Designing a nanobody against 4-hydroxyphenylpyruvate dioxygenase

This site on bacterial 4-hydroxyphenylpyruvate dioxygenase mixes greasy helix and strand side chains with polar loop residues and backbone groups. A binder must fit that uneven surface while compensating any polar group it takes away from water. All structures and outcomes here come from computer models of the interface, and none is measured.

Target: MTINFNPLGTDGFEFVEYTAATDDGINDLKRLFDSLGFAEIAKHRSKEAWLYRQGDINFIVNAQPHSQAEEFARIHGPSVCGMAFRVEDAAKAMAHALENGGEQYVTEIGPMELSIPAIYGIGESLLYFVDRYGSSSIYDVDFKFYPDAQKRLAEQDVGSMNWTTLLTT

Starting nanobody: DVQLVESGGGVVQPGGSLRLSCVASGYTGSFLAMGWYRQAPGKEREKVAHILLFGSPLYADSAKGRFTISRDESKNTVYLQMNSLRPEDTAAYYCRAISLYSLDFYWGQGTLVTVSS

Structure prediction before any mutation:
């Protein structure tokens, strides 16, 4: 799989997933995203993961023990452990990635979890293909939104969103 | 070796304008955020403005309406246009960048802005 999956050729990312090796590191991530204007609006129903949002931008803080994210953080420290690309058809995107040498990420899916196709990226990070966005939110399945989520979002001072820079390294 | 180099500081009269620039070198990836902080003598460093990779500028209350942060999309460069300067804006201004993947923090050496008659 080439590192240039061409995010500039798509309309953008659905979410970016961050992790850290320690509870203090996770708390530092949360404070950083707060300082950058993101609001914590939901927690994963069954995992130690939190959804941060600013406008159309979604960040997930993942602190789930015994997970790919924990292993990634142990090796790399605080960092992006996953990125989700918006695609028209996730199955077609996966098939294309596999034909071009990508390696599928295979894991067990819990009873209340979405199965989002993913491949390995740089450093064994995950690249997800999401074809459900807009009015049909993938977050509604896996996350429980806080009662004041809409208030937190309405209190933000956001500009226009712009996905003009390639996000891979 | 990542370096942030600020420029554009100087001495200006109240009501004047300055444009600060910060150029990142030695880094080939993307920054999640670039921004400006300032520190007046005897005071804590405080945020002035930042701009996210996704183009969302955010300003401290003291900067809203007078300062504009912008980014040159091709060059890892961030600018701070400072208008209607006041003596209270006198400070060392520091550029900060946060790497997208590893969330490493980088600081410039600072550029001095003095607003006085």
């Amino acid at each position: 799989m080439t590192i240039n999956f061409n995010p500039l050729g798509t309309d953008g990312f659905e979410f970016v997933e961050y992790t850290a090796a320690t509870d203090d590191g996770i708390n530092d991530l949360k404070r950083l995203f707060d300082s950058l204007g993101f609001a914590e609006i939901a927690k994963h129903r069954s995992k130690e993961a939190w959804l941060y949002r600013q406008g159309d931008i979604n960040f997930i803080v993942n602190a789930q023990p015994h997970s790919q994210a924990e292993e990634f953080a142990r090796i790399h420290g605080p960092s992006v452990c996953g990125m989700a690309f918006r695609v028209e058809d996730a199955a077609k995107a996966m098939a294309h990635a596999l034909e071009n040498g990508g390696e599928q990420y295979v894991t067990e899916i819990g009873p209340m979890e979405l199965s989002i196709p993913a491949i390995y990226g740089i450093g064994e990070s995950l690249l997800y293909f999401v074809d459900r966005y807009g009015s049909s939110s993938i977050y509604d399945v896996d996350f429980k939104f806080y009662p004041d989520a809409q208030k937190r979002l309405a209190e933000q001072d956001v500009g226009s969103m712009n996905w003009t820079t390639l996000l891979t390294t | 070796d990542v370096q942030l180099v600020e420029s554009g500081g100087g001495v200006v009269q109240p009501g004047g304008s300055l444009r600060l620039s910060c150029v990142a070198s030695g880094y080939t990836g993307s920054f999640l955020a670039m921004g400006w902080y300032r520190q007046a003598p005897g005071k804590e460093r405080e945020k002035v403005a930042h701009i996210l990779l996704f183009g969302s500028p955010l300003y401290a209350d003291s900067a809203k309406g007078r300062f504009t942060i912008s980014r040159d999309e091709s060059k890892n460069t961030v600018y701070l246009q400072m208008n209607s300067l006041r003596p209270e804006d006198t400070a060392a201004y520091y550029c900060r960048a946060i790497s997208l993947y590893s969330l490493d923090f980088y600081w410039g050496q600072g550029t001095l802005v003095t607003v006085s008659s």

Numbering runs sequentially along each chain, not by an antibody scheme, and residues are the binder's unless assigned to the target. Each mutant is built on and compared with the reference, the best design so far.

In CDR3, Y101 lies against target V80 and M83 and shares a backbone hydrogen bond with the former. Does Y101H strengthen or weaken the complex? Prediction: Weakens it greatly. No reliable pose emerges. Histidine, smaller and more polar, probably covers this nonpolar patch poorly.

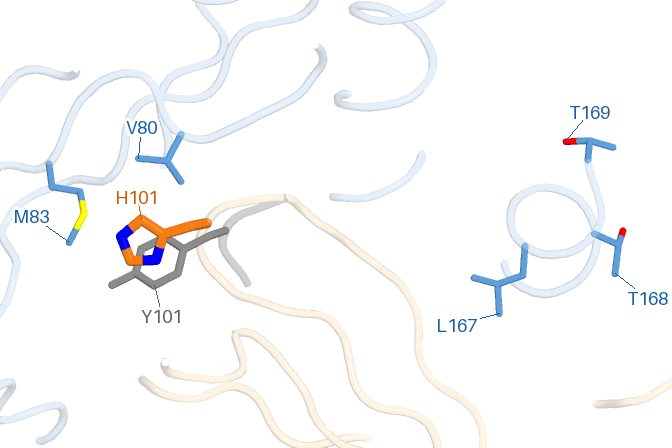
Y101H beside target V80 and M83, with the old side chain gray, the new one orange and target residues blue. Only one of the repeated predictions is pictured each time, with dashes for its possible hydrogen bonds; the text counts only contacts that most of the models share.

In CDR2, L53 grazes target N162 and S56 grazes target Q54. Is L53V+S56A deleterious to binding? Prediction: No, it is advantageous, and this mutant becomes the reference. V53 and A56 just reach target T165 and V158, respectively. Such light contacts do not explain the gain, and neither swap can be credited alone.

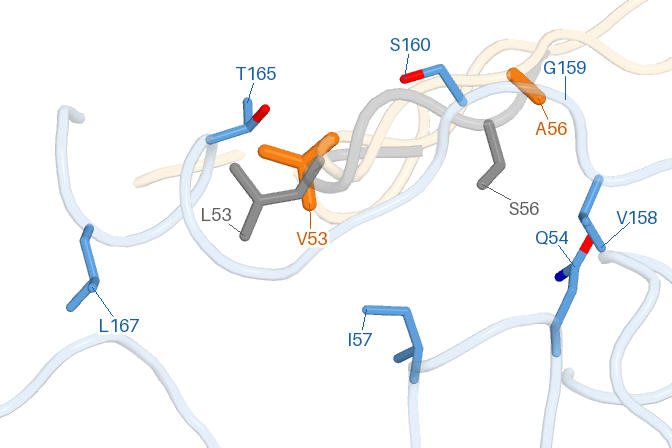
L53V+S56A near target Q54, V158 and T165.

L52 rests on target L36, and F105 on target L32. Does L52F+F105V help or hurt? Prediction: Hurts badly. The binder cannot be placed with confidence. Crowding at 52 or lost coverage at 105 could each spoil the fit along this helix.

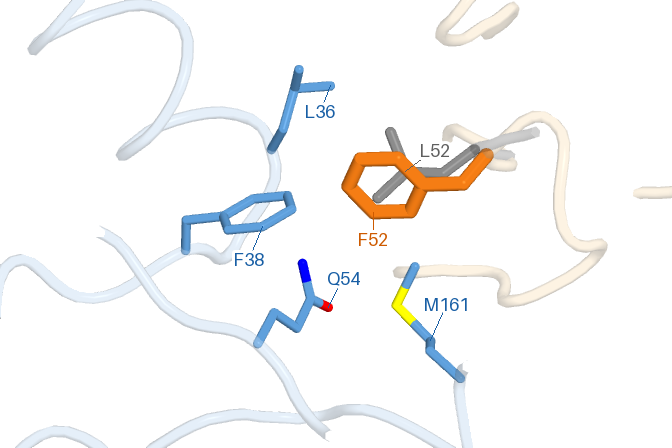
L52F beside target L36 and F38.

F54 nestles among target I57, F59, M161, W163 and L166, while A56 brushes target V158. Does F54G+A56S strengthen or weaken the complex? Prediction: Weakens it. G54 only skims target residues 160 to 162, and S56 hydrogen-bonds to target Q54. That bond probably cannot repay the loss of a buried ring, though the swaps are not separated.

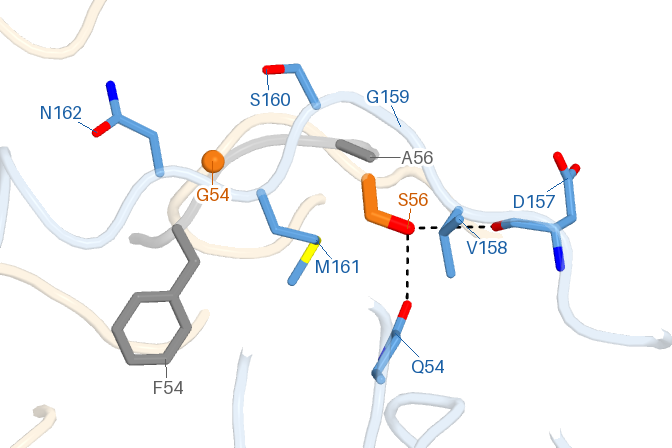
F54G+A56S near target Q54, M161 and N162.

V53 lightly touches target T165, and L58 skims target L36, G37 and D157. Is V53E+L58I deleterious to binding? Prediction: Yes, severely. E53 grazes target T165, L166 and T169, while I58 adds a faint contact with target Q54. These small changes leave the loss unexplained, although an unpartnered charge may contribute.

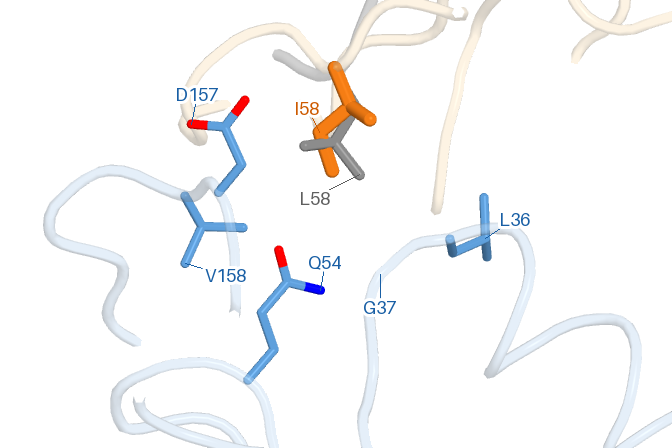
L58I near target L36, Q54 and D157.

A33, in CDR1, just reaches target L36. Does A33K help or hurt? Prediction: Hurts greatly. The model finds no convincing arrangement, perhaps because a long, charged lysine has neither room nor a partner beside that leucine.

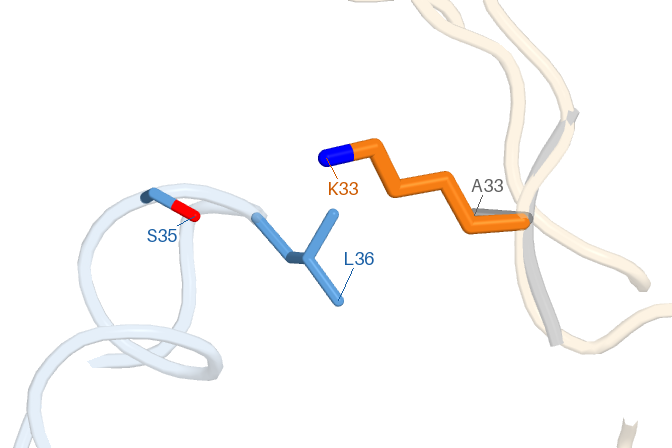
A33K beside target S35 and L36.

G55 brushes target S160. L100 leans on target L166 and hydrogen-bonds through its backbone to target Y18. Does G55L+L100D strengthen or weaken the complex? Prediction: Weakens it sharply, leaving no dependable pose. Leucine may strain a turn that needs glycine, or aspartate may bury a charge in greasy surroundings.

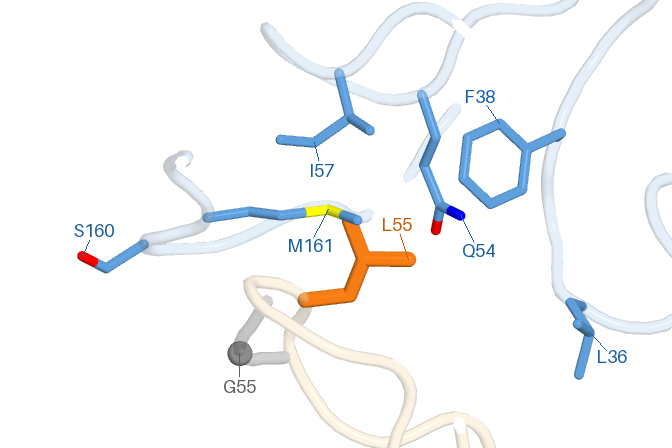
G55L near target Q54, S160 and M161.

L52 sits against target L36, with G55 close to target S160. Is L52F+G55L deleterious to binding? Prediction: Yes, strongly, and the pose is uncertain. Both swaps add bulk to CDR2, which suggests crowding, but neither has been tested alone.

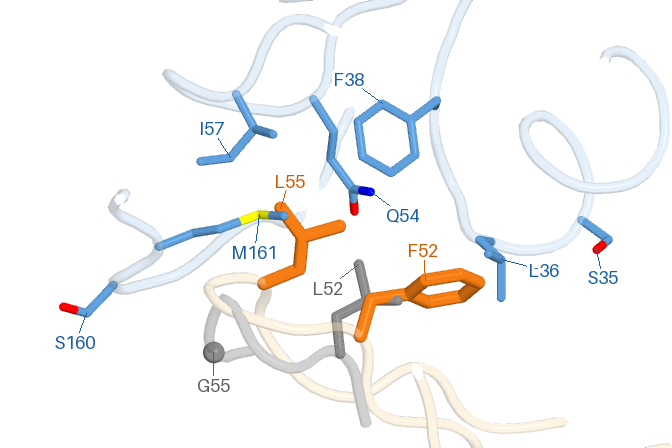
L52F+G55L near target L36, F38 and S160.

L103, in CDR3, presses against target Y18 and L32. Does L103S help or hurt? Prediction: Hurts. The binder adopts a different pose, with S103 against target K92. A small polar side chain seems unable to hold the loop on its original hydrophobic patch.

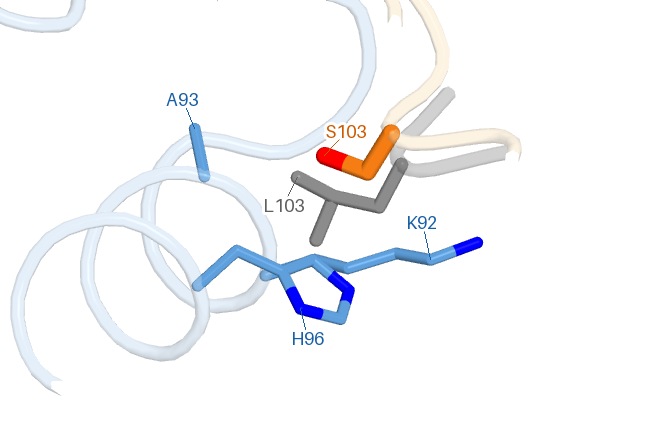
L103S with target K92, A93 and H96.

With L103 still covering target Y18 and L32 in the reference, does L103I strengthen or weaken the complex? Prediction: Strengthens it, and the swap joins the reference. I103 keeps both contacts and adds target L29. Isoleucine is just as greasy but branches nearer the backbone, a shape that apparently fits better here.

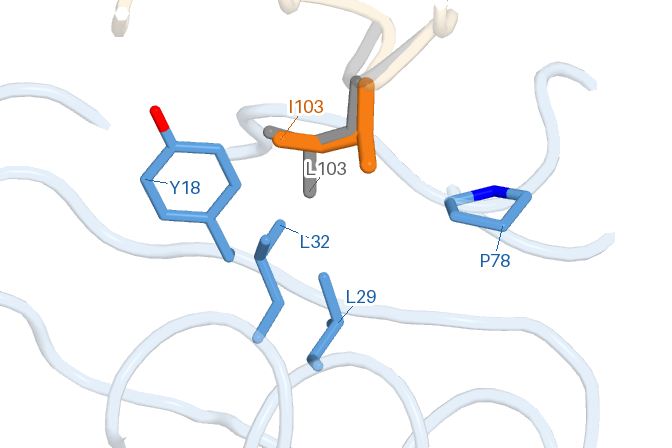
L103I beside target Y18, L29 and L32.

F54 lies among target I57, F59, M161, W163 and L166, its backbone hydrogen-bonded to target N162. The backbone of L100 bonds to target Y18. Is F54W+L100I deleterious to binding? Prediction: Yes, severely. W54 retains only target I57, F59 and W163, and I100 keeps its backbone bond. I103 gains target P78, but H50 loses its hydrogen bond to target L36. The larger ring may displace CDR2, although I100 could share the blame.

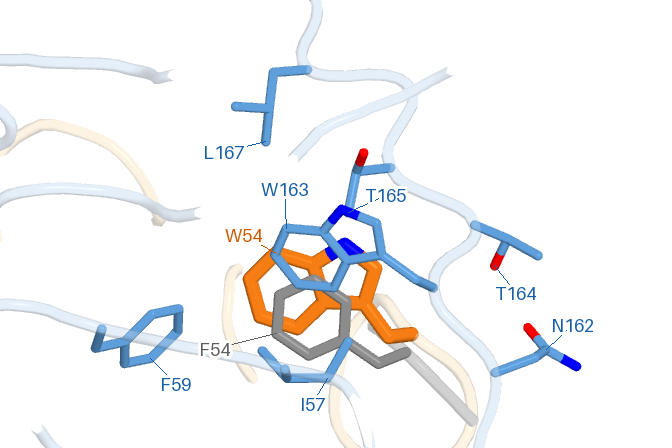
F54W beside target I57, F59 and W163.

L100's main contact is its backbone bond to target Y18. Does L100F help or hurt? Prediction: Helps, making this mutant the reference. F100 preserves the bond and settles against target V16, V80, M83 and L166. The broad ring likely fills a hydrophobic hollow that leucine leaves partly empty.

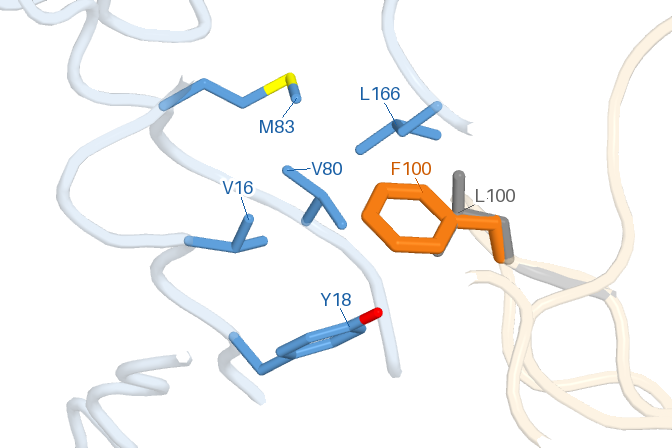
L100F among target V16, V80, M83 and L166.

P57 grazes target D157, and F100 occupies that hollow. Does P57A+F100L strengthen or weaken the complex? Prediction: Weakens it. A57 makes the same light contact, while L100 keeps the backbone bond but loses the ring's packing. Undoing L100F is the probable cause, and the effect of P57A alone is unknown.

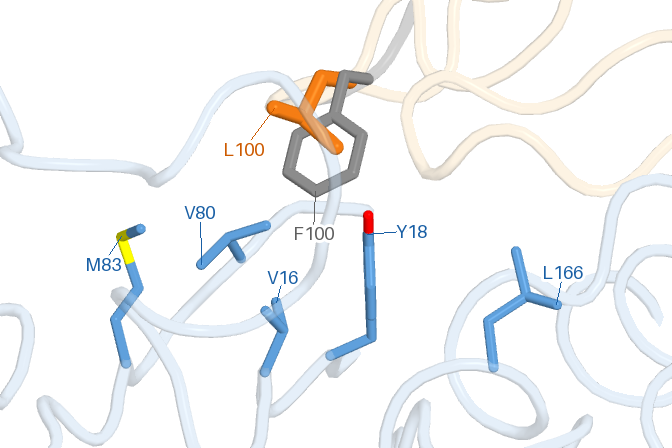
F100L among target V16, Y18, V80 and M83.

S102 skims target P78 and S79. Is S102F deleterious to binding? Prediction: No, it is roughly neutral, and the reference stays unchanged. F102 meets target H76 and S79, and I103 gains target P78. The added contacts bring no clear benefit, perhaps because this spot is fairly polar.

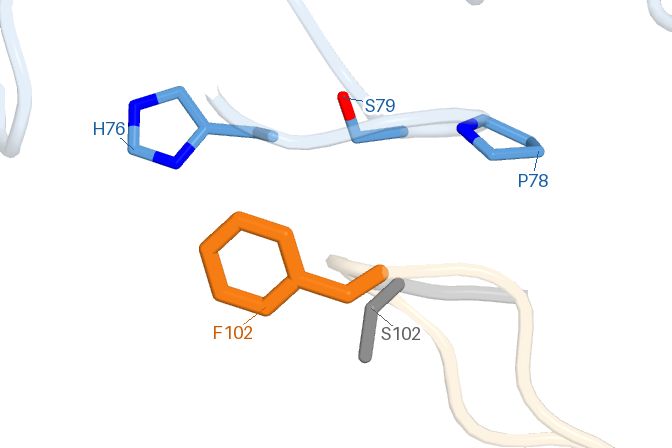
S102F near target H76, P78 and S79.

V53 now rests on target T165, and I103 on target Y18, L29 and L32. Does V53T+I103K help or hurt? Prediction: Hurts badly, with no trustworthy pose. Threonine resembles valine in shape, so lysine's charge on a nonpolar patch is the likelier, though unproven, cause.

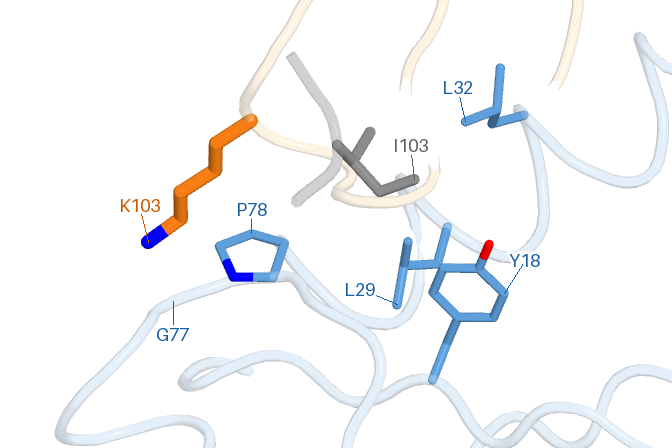
I103K beside target Y18, L29 and L32.

L52 contacts target L36. Does L52I strengthen or weaken the complex? Prediction: Weakens it. I52 adds target F38 and L58 settles onto target D157, but F54 loses both its packing and its backbone bond with target N162. Branching near the backbone may nudge the loop out of alignment.

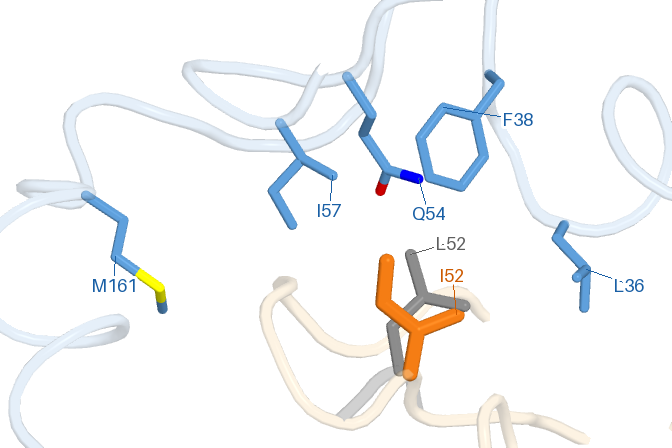
L52I beside target L36 and F38.

H50 lies against target L36 and hydrogen-bonds to its backbone, while F100 covers target V16, V80, M83 and L166. Is H50V+F100L deleterious to binding? Prediction: Yes, greatly. The pose shifts, V50 meets target W163, and L100 keeps only its bond to target Y18. L58 gains target L36, but F54, A56 and I98 lose their packing with target N162, M161 and L36, respectively. Weakening both loops' footholds probably lets the binder slide.

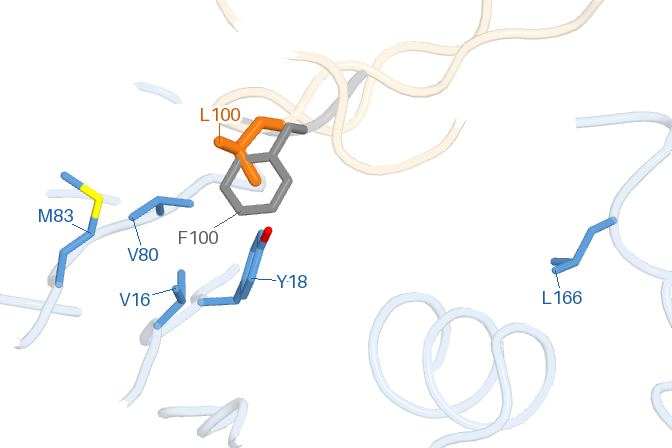
F100L near target Y18, M83 and L166.

The best design carries L53V+S56A+L100F+I103 in place of L103, and its confidently modelled interface is predicted to bind far better than the starting one.

Final nanobody: DVQLVESGGGVVQPGGSLRLSCVASGYTGSFLAMGWYRQAPGKEREKVAHILVFGAPLYADSAKGRFTISRDESKNTVYLQMNSLRPEDTAAYYCRAISFYSIDFYWGQGTLVTVSS

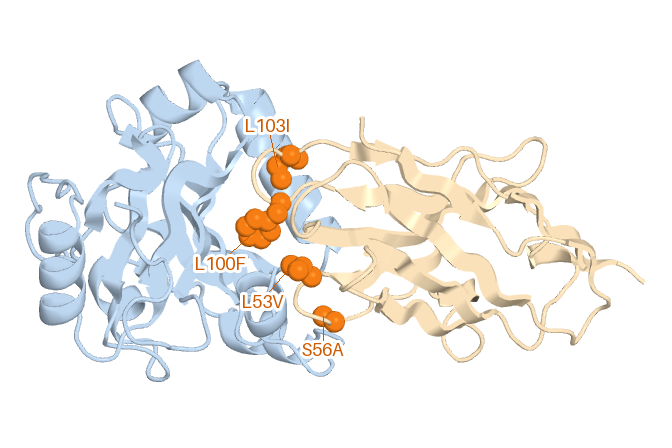
The whole final complex, with the target pale blue, the binder pale orange and side chains that differ from the start as orange spheres.

The predictions favor closely fitted hydrophobic side chains held in place by hydrogen bonds involving the backbone. In CDR3, that means phenylalanine at 100 for the hollow around target V16 and M83, tyrosine at 101 against target V80, and isoleucine at 103 against target Y18, L29 and L32. In CDR2, they favor phenylalanine at 54 beside target I57, F59 and W163, with its bond to target N162 intact and compact neighbours at 53, 55 and 56. H50 and L52 hold target L36, supported along that helix by binder L32, K47, I98 and F105.

The predictions disfavor designs that bring charge to 33, 53, 100 or 103, add bulk at 52, 54 or 55, or shrink the main packing residues, though much of this evidence comes from paired swaps. Extra contacts alone are not expected to improve binding, especially when they cost an existing backbone hydrogen bond.